The binder covers the face of a beta sheet on small ribosomal subunit protein bS6, along with a loop beside it. This surface mixes exposed aliphatic and aromatic side chains with charged ones.

Target sequence: MATTKYEVTYIIKPDIDEDNKKALVENYDKVIADNGGTMVESKDWGKRRFAYEIDKYREGTYHIMTFTADNADAVNEFSRLSKIDNAILRSMTVKLDK

Starting binder, a 69-residue helical minibinder: PEISEEEFKFIVETFSDEEMKEYLRGVVEEYIAMGMFKEAIIEIMNFVTVLGPENEDLKEMAVEVRRSQ

Structure prediction before any mutation:
């Protein structure tokens, strides 16, 4: 039984107010925890300009979650929720299996 | 070697998917050599919209960045 380390990078739309952004981040941290993940790091990399336009936005806030889990439940639930969340512009999940 | 907006548009408009990946891989390797790991991840994310978040080559590049830290 191997514990797997995952990294999720996601981009939050830039025009969300700070209270709603904080709630959004806390919610996704909770999604990881509620689905078998153990958070290692949840870090705001700040607002950054894109090389191109995403859904009419030229910038967004990058957030990075690093967590461990024994299965893909947390990753799958994050993926499901983030795809229907209008505040999430893009995300990418990688398995840091080392 | 940060990809400019103009450079990115040219690449998206004229490169095949494989050419984009090869170009990005070169950029990522330069960032890794310079110790600029956040910048490498940010550049990979620029290509997620074009190539998709499930693209295995983009994921592999991101893993390589983390392995280099």
């Amino acid at each position: 039984m191997a514990t797997t380390k995952y990294e999720v990078t996601y981009i939050i739309k830039p025009d969300i107010d700070e209270d709603n952004k904080k709630a959004l981040v806390e919610n996704y941290d909770k999604v990881i925890a509620d689905n078998g993940g153990t958070m290692v790091e949840s870090k705001d990399w700040g607002k950054r300009r894109f090389a191109y336009e995403i859904d009419k936005y030229r910038e967004g806030t990058y957030h990075i979650m690093t967590f461990t889990a024994d299965n893909a439940d947390a990753v799958n639930e994050f993926s499901r929720l983030s795809k229907i969340d209008n505040a999430i512009l893009r995300s990418m999940t990688v398995k840091l299996d080392k | 070697p940060e990809i400019s907006e103009e450079e990115f548009k040219f690449i998206v408009e004229t490169f095949s998917d494989e050419e984009m990946k090869e170009y990005l891989r070169g950029v990522v390797e330069e960032y890794i050599a310079m110790g600029m790991f956040k910048e490498a991840i940010i550049e990979i994310m620029n290509f997620v919209t074009v190539l998709g978040p499930e693209n295995e080559d983009l994921k592999e590049m991101a893993v390589e960045v983390r392995r280099s830290q």

At the start, binder helix 3 lies across the sheet, with M45 against the target's T9, I11, Y62, S91 and M92. Helix 1 meets the target's loop at A51 and Y52, while helix 4 reaches its V94, L96 and E7. The structures and binding effects below may be plausible, but all are computed rather than measured. Each mutant is built on the current lead and compared with it.

## Mutant 1: I41L+A62K

Binding is evaluated for I41L+A62K, which is predicted to hurt it badly. In the lead, binder I41 in helix 3 rests on the target's W45, and A62 in helix 4 just grazes the target's M92 and V94. The mutant has no reliable docked position, so its contacts can't be read. A lysine may be awkward beside those hydrophobic residues, but either edit could be responsible. The starting design stays.

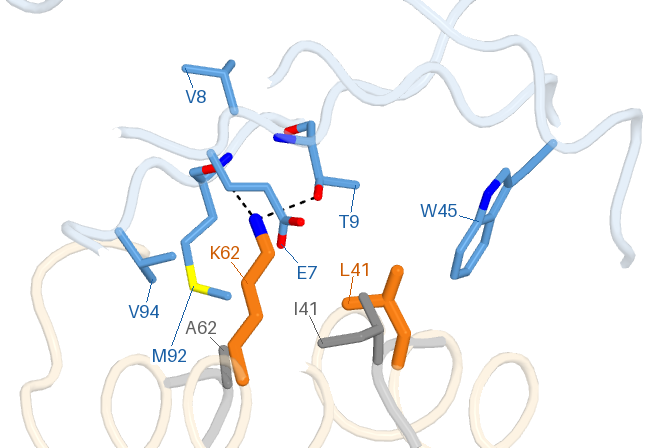
I41L+A62K near target E7, T9, W45, M92 and V94, with old side chains gray, new ones orange and target residues blue. Each close-up shows one of several predicted models, with close polar atoms joined by dashes; a bond that most other predictions lack is treated as absent in the text.

## Mutant 2: L58G

L58G weakens predicted binding. Binder L58 in helix 4 only brushes the target's M92, and with glycine there the complex can't be modelled with confidence. So little direct contact is at stake that I suspect an effect on the binder's own fold, since glycine removes hydrophobic bulk and is a poor helix former. The edit is dropped.

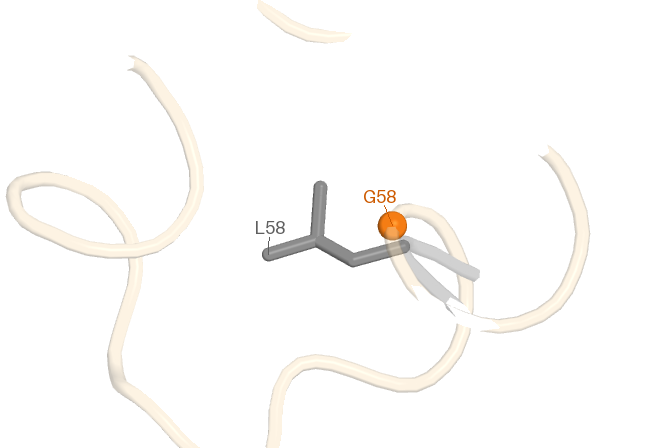
L58G, with no target residue near enough to draw.

## Mutant 3: E5R+I42V

E5R+I42V makes predicted binding essentially no different. Binder E5 in helix 1 has a salt bridge to the target's R58. Arginine pairs with the target's E53 instead, but sits close to the like-charged R58. In helix 3, trimming I42 to valine keeps the contact with target Y62 and loses the one with R48.

Elsewhere, binder N46 gains a hydrogen bond to the backbone of target A51, and binder V63 meets target V94. Gains and losses may cancel, and neither edit is kept.

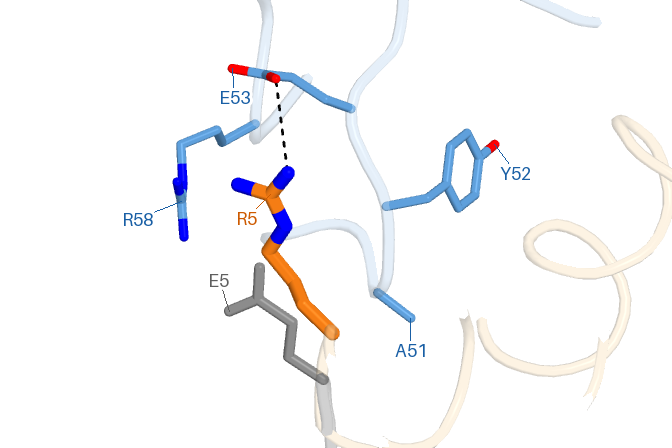
E5R beside target A51, Y52, E53 and R58.

## Mutant 4: A62I

A62I, once evaluated, is expected neither to help nor to hurt binding. Isoleucine sits properly against the target's M92 and V94, which alanine hardly reaches, and binder L58 also closes on M92. However, binder I44 loses M92 and binder M45 loses target I11. The extra bulk seems to move contact from helix 3 to helix 4 without a net benefit, and A62 stays.

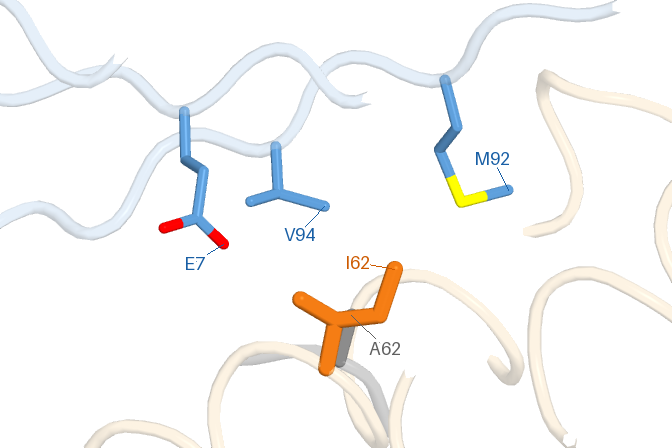
A62I with target E7, M92 and V94.

## Mutant 5: K38E

K38E leaves modelled binding about unchanged. Both side chains lie against the target's W45 from helix 3, and glutamate adds a salt bridge to the target's R48. That looks attractive, but exposed ion pairs often earn little because both partners are already well solvated. The lead keeps K38.

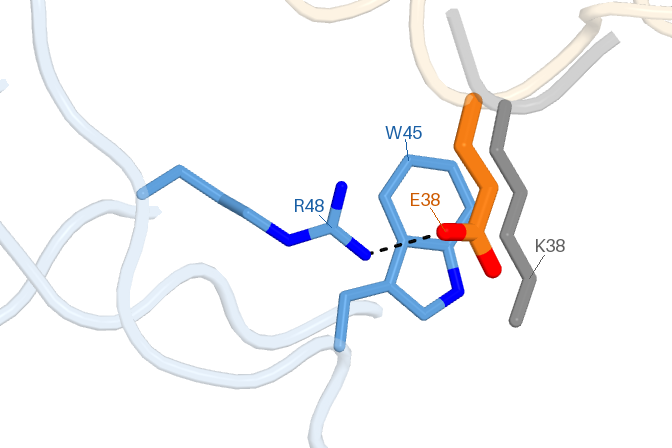
K38E next to target W45 and R48.

## Mutant 6: P53K+L58T

P53K+L58T makes predicted binding much weaker. Binder P53, in the loop between helices 3 and 4, lightly touches the target's S91 and M92, and L58 skims M92. The mutant yields no trustworthy pose. Lysine might be repelled by the target's nearby R90, and threonine might support helix 4 less well than leucine, but the two effects can't be separated. Both edits are discarded.

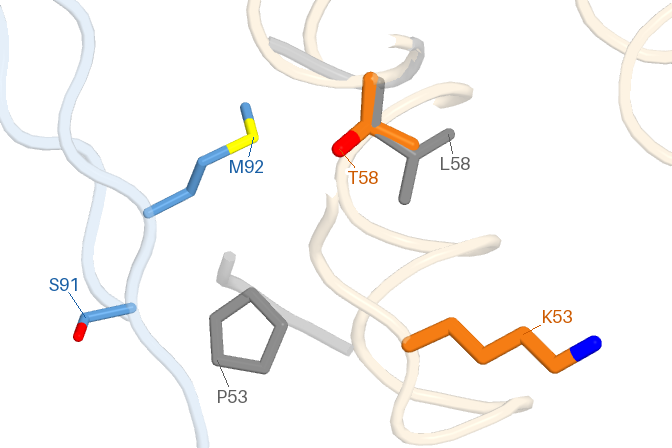
P53K+L58T laid onto the earlier design's pose, near target S91 and M92.

## Mutant 7: P53E

P53E is evaluated as helping predicted binding. Where proline makes only glancing contact, the binder's new E53 lies against the target's R90 and S91 and hydrogen bonds to the S91 backbone. Binder K59 also picks up target M92.

The hydrogen bond plausibly fastens this loop to the target strand. A negative charge should also suit the neighbourhood of R90, although no salt bridge is seen. This mutant becomes the current lead.

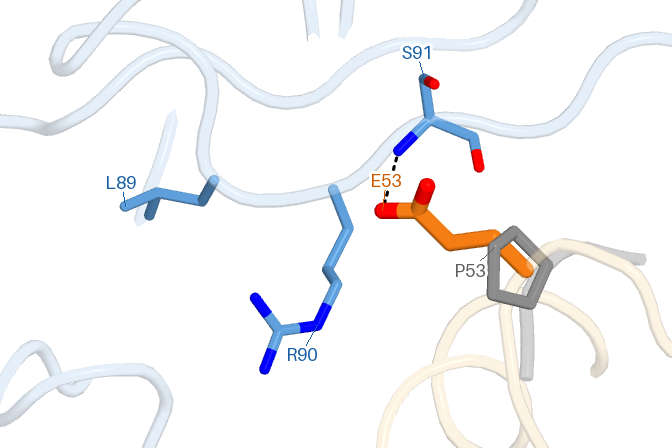
P53E against target L89, R90 and S91.

## Mutant 8: A62M

A62M weakens binding in the prediction. Like isoleucine earlier, methionine reaches the target's M92 and V94 and brings binder L58 onto M92, while binder I44 loses its hold there. Bulk at position 62 again appears to compete with helix 3 for the same target side chain. The contacts don't show why methionine fares worse than isoleucine, and the two are tested on different leads. Alanine remains.

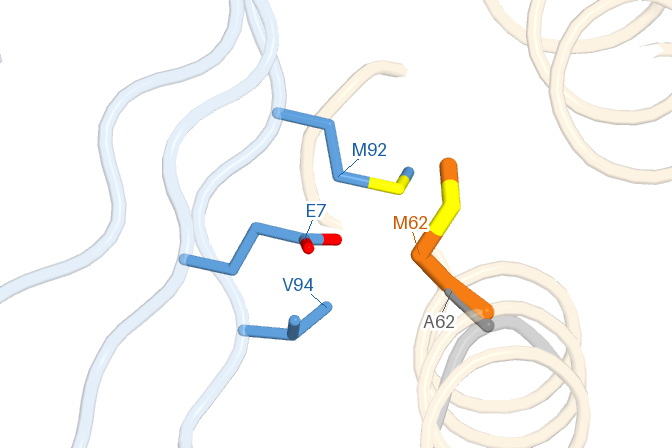
A62M with target E7, M92 and V94.

## Mutant 9: R66Q

R66Q makes computed binding weaker. Binder R66 in helix 4 lies along the target's E7 and L96 and forms a salt bridge with E7. Glutamine still touches both, but offers E7 a neutral hydrogen bond. Farther off, binder N46 shifts from target Y52 to A51. The lost ion pair is a tempting explanation, though this mutant alone can't establish it. The edit is not kept.

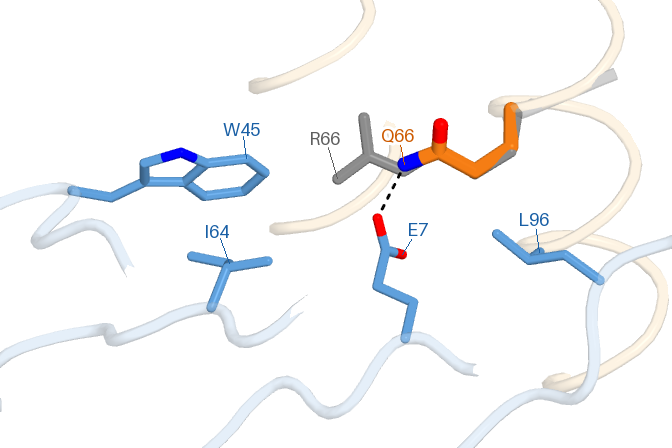
R66Q among target E7, W45, I64 and L96.

## Mutant 10: R66K

Evaluating R66K suggests that it hurts binding. Lysine preserves the salt bridge to target E7 and the contact with L96, and binder N46 makes the same move from Y52 to A51. A positive charge paired with E7 is therefore not enough to match arginine. Side-chain shape may matter, but the contacts don't settle it. The lead is unchanged.

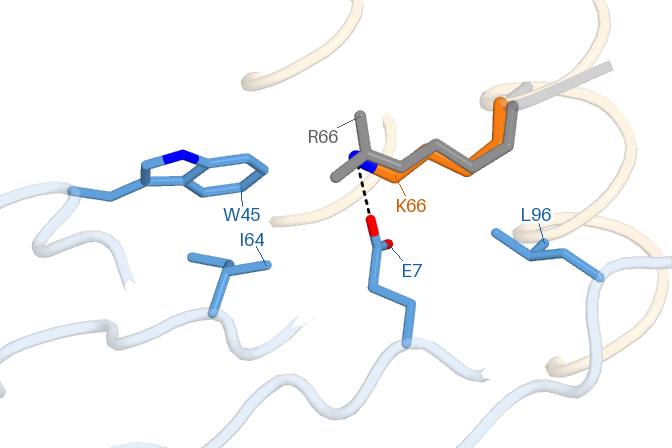
R66K among target E7, W45, I64 and L96.

## Mutant 11: E5R+V63E

E5R+V63E sharply weakens predicted binding. Binder R5 keeps contact with target A51 and again trades the R58 salt bridge for one with the target's E53, at the price of sitting near R58. In helix 4, E63 still touches target V94, but now puts a carboxylate against a hydrophobic side chain, and binder K59 loses V94.

Since E5R is tolerated in mutant 3, V63E is the likelier cause, although neither is tested alone. Both are dropped.

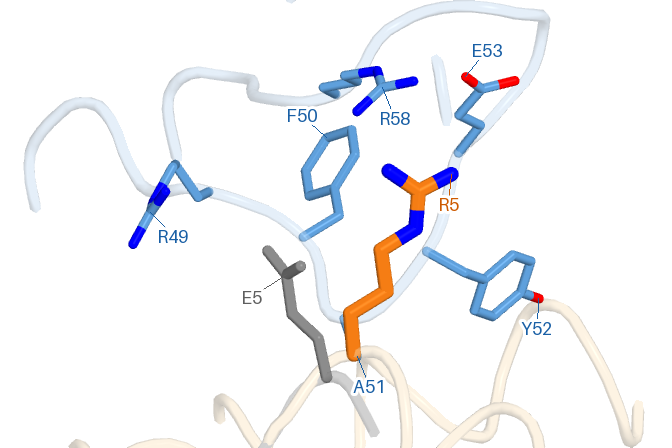
E5R by the target loop, including F50, A51, Y52, E53 and R58.

## Mutant 12: I41L+L58S

I41L+L58S makes expected binding far weaker. Binder L41 still rests on target W45, and S58 has the same marginal contact with M92 as leucine, so the contacts don't explain the drop. Glycine, threonine and serine at position 58 all appear in poorer designs, which fits a structural role for leucine. I41L also appears in two poor designs, though, and can't be cleared. Neither edit is carried forward.

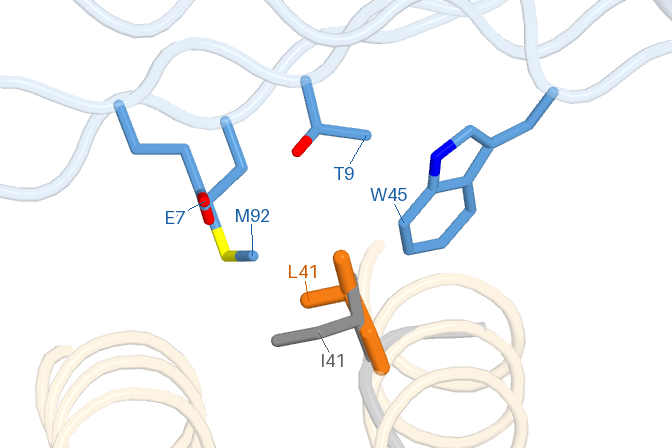
I41L near target E7, T9, W45 and M92.

## Mutant 13: F8M

Binding is evaluated for F8M, which helps it in the model. Methionine in helix 1 covers the target's A51 and Y52, just as phenylalanine does, so the visible differences are among its neighbours. Binder V12 now reaches Y52, while binder N46 leaves Y52 for A51 and hydrogen bonds to its backbone.

A flexible chain in place of a rigid ring may let the binder settle more closely around this loop. F8M joins P53E in the current lead.

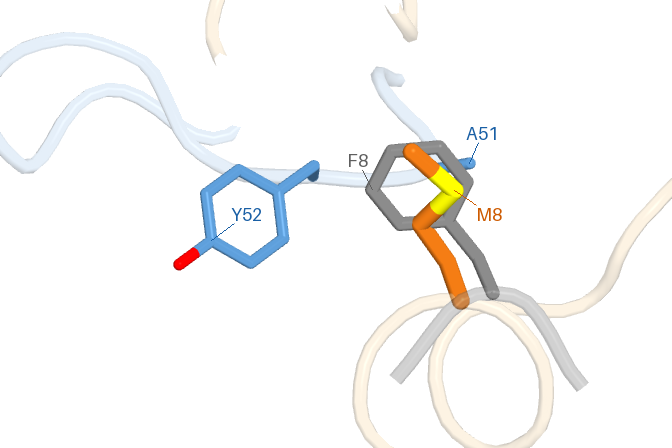
F8M against target A51 and Y52.

## Mutant 14: M8V+T49Q

M8V+T49Q greatly weakens modelled binding. The shorter valine keeps target A51 but no longer reaches Y52. In helix 3, binder T49 touches target Y52 and I54, whereas glutamine retains only I54. Binder I42 also loses target Y62. Both edits withdraw contact from Y52, which suggests that covering this ring matters, though their shares of the loss are unknown. The lead keeps M8 and T49.

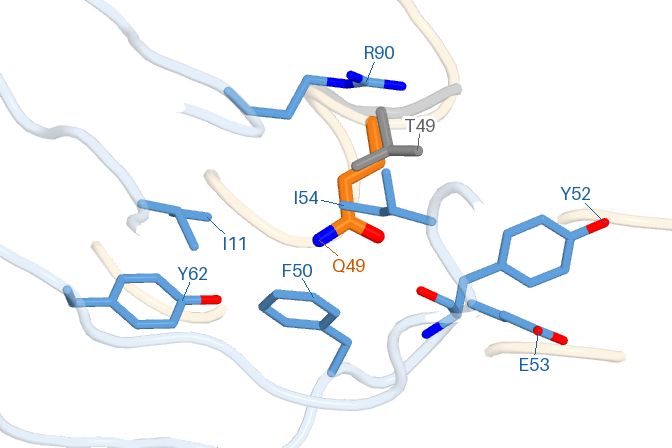
T49Q with target I11, F50, Y52, I54, Y62 and R90.

## Mutant 15: F15M+R66N

F15M+R66N makes predicted binding stronger. Binder position 15, in the loop after helix 1, has no lasting target contact with either side chain. N66 keeps target L96 but gives up E7 entirely, salt bridge included, and binder V63 loses target V94.

The contacts don't account for the gain. F15M might improve the binder's internal packing, or asparagine might suit its site, but neither is isolated. The E7 salt bridge is evidently dispensable in this combination, and both edits enter the current lead.

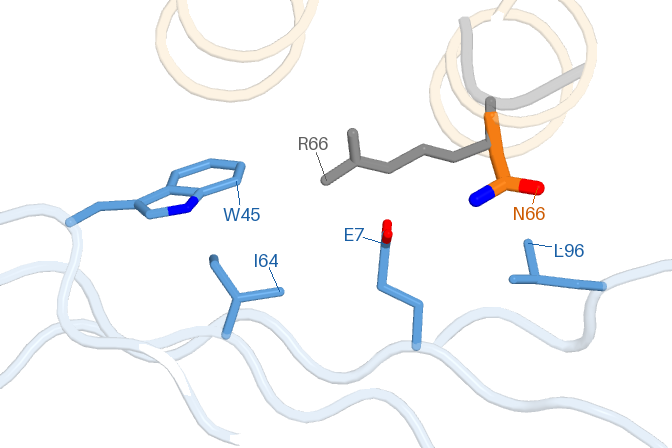
R66N near target E7, W45, I64 and L96.

## Mutant 16: V12I

V12I is predicted on evaluation to hurt binding severely. Both side chains touch the target's Y52 from helix 1, and the only contact lost is between binder E5 and target A51. That is a small visible change for so large an effect. One possibility is that the extra carbon crowds a snug site and nudges helix 1 away from the loop. Valine stays.

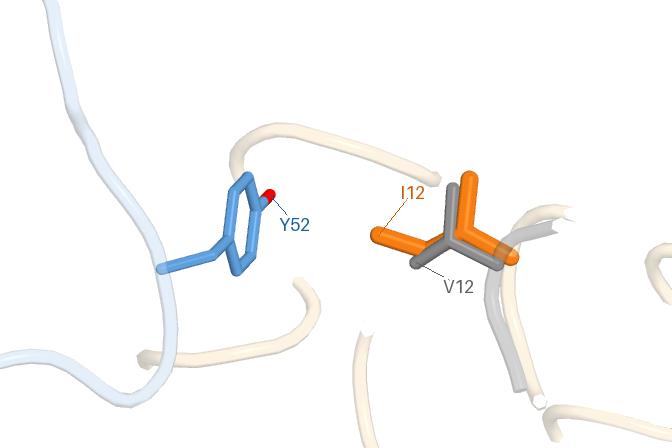
V12I against target Y52.

## Mutant 17: E6A

E6A leaves predicted binding much as it is. Binder position 6 is in helix 1, and neither glutamate nor alanine makes consistent contact with the target, so there is probably little to gain or lose. The edit is not adopted.

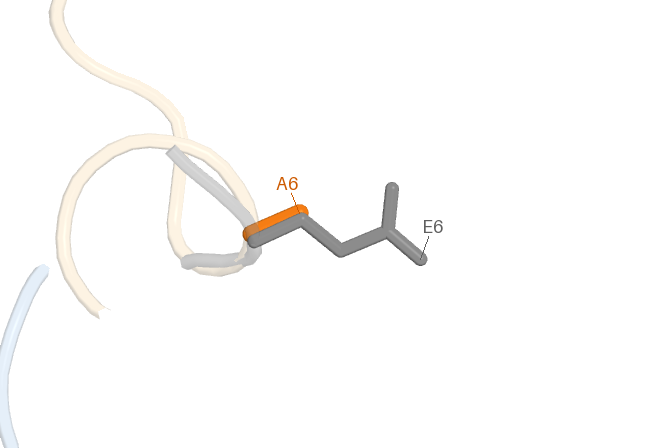
E6A, with no target residue within drawing range.

## What this target wants

The best design is mutant 15, which carries F8M+F15M+P53E+R66N. It is predicted to bind far better than the start, with a confidently modelled interface.

Final binder: PEISEEEMKFIVETMSDEEMKEYLRGVVEEYIAMGMFKEAIIEIMNFVTVLGEENEDLKEMAVEVNRSQ

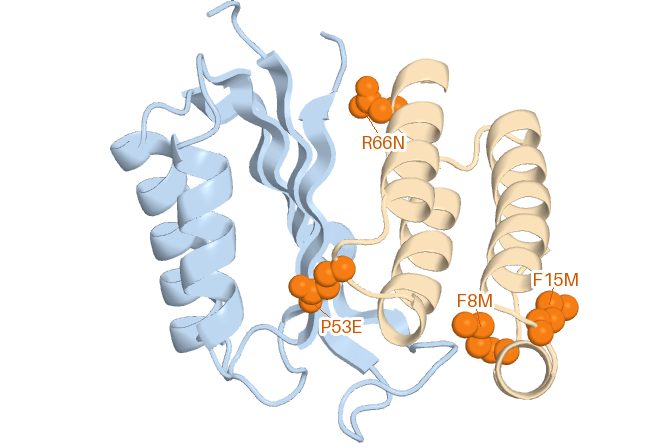
The final complex, with the target pale blue, the binder pale orange and side chains that differ from the start as orange spheres.

The predictions favor a hydrophobic helix 3 across the sheet. Binder M45 is central, with I44 and V48 on target M92, I41 on W45, and I42 on R48 and Y62. This core is inherited from the start, and much of it is never varied.

At the target's A51 and Y52, they favor a close fit: flexible methionine at binder position 8, valine rather than isoleucine at 12, and T49 and V50 against the tyrosine, with N46 hydrogen bonding to the A51 backbone. Near the target's R90 and S91, they favor glutamate over proline at binder position 53.

In helix 4, the models support keeping leucine at 58, alanine at 62 and an uncharged, hydrophobic residue at 63. Asparagine at 66 has support only together with M15, while glutamine and lysine each fall short of arginine. Salt bridges from binder E5, E54 and R67 to target R58, K83 and D97 line the rim, but an added ion pair is no guarantee of a predicted gain. The changes to be wary of are those that uncover or crowd target Y52, put small or polar residues at binder position 58, or push bulk or charge against the target's M92 and V94.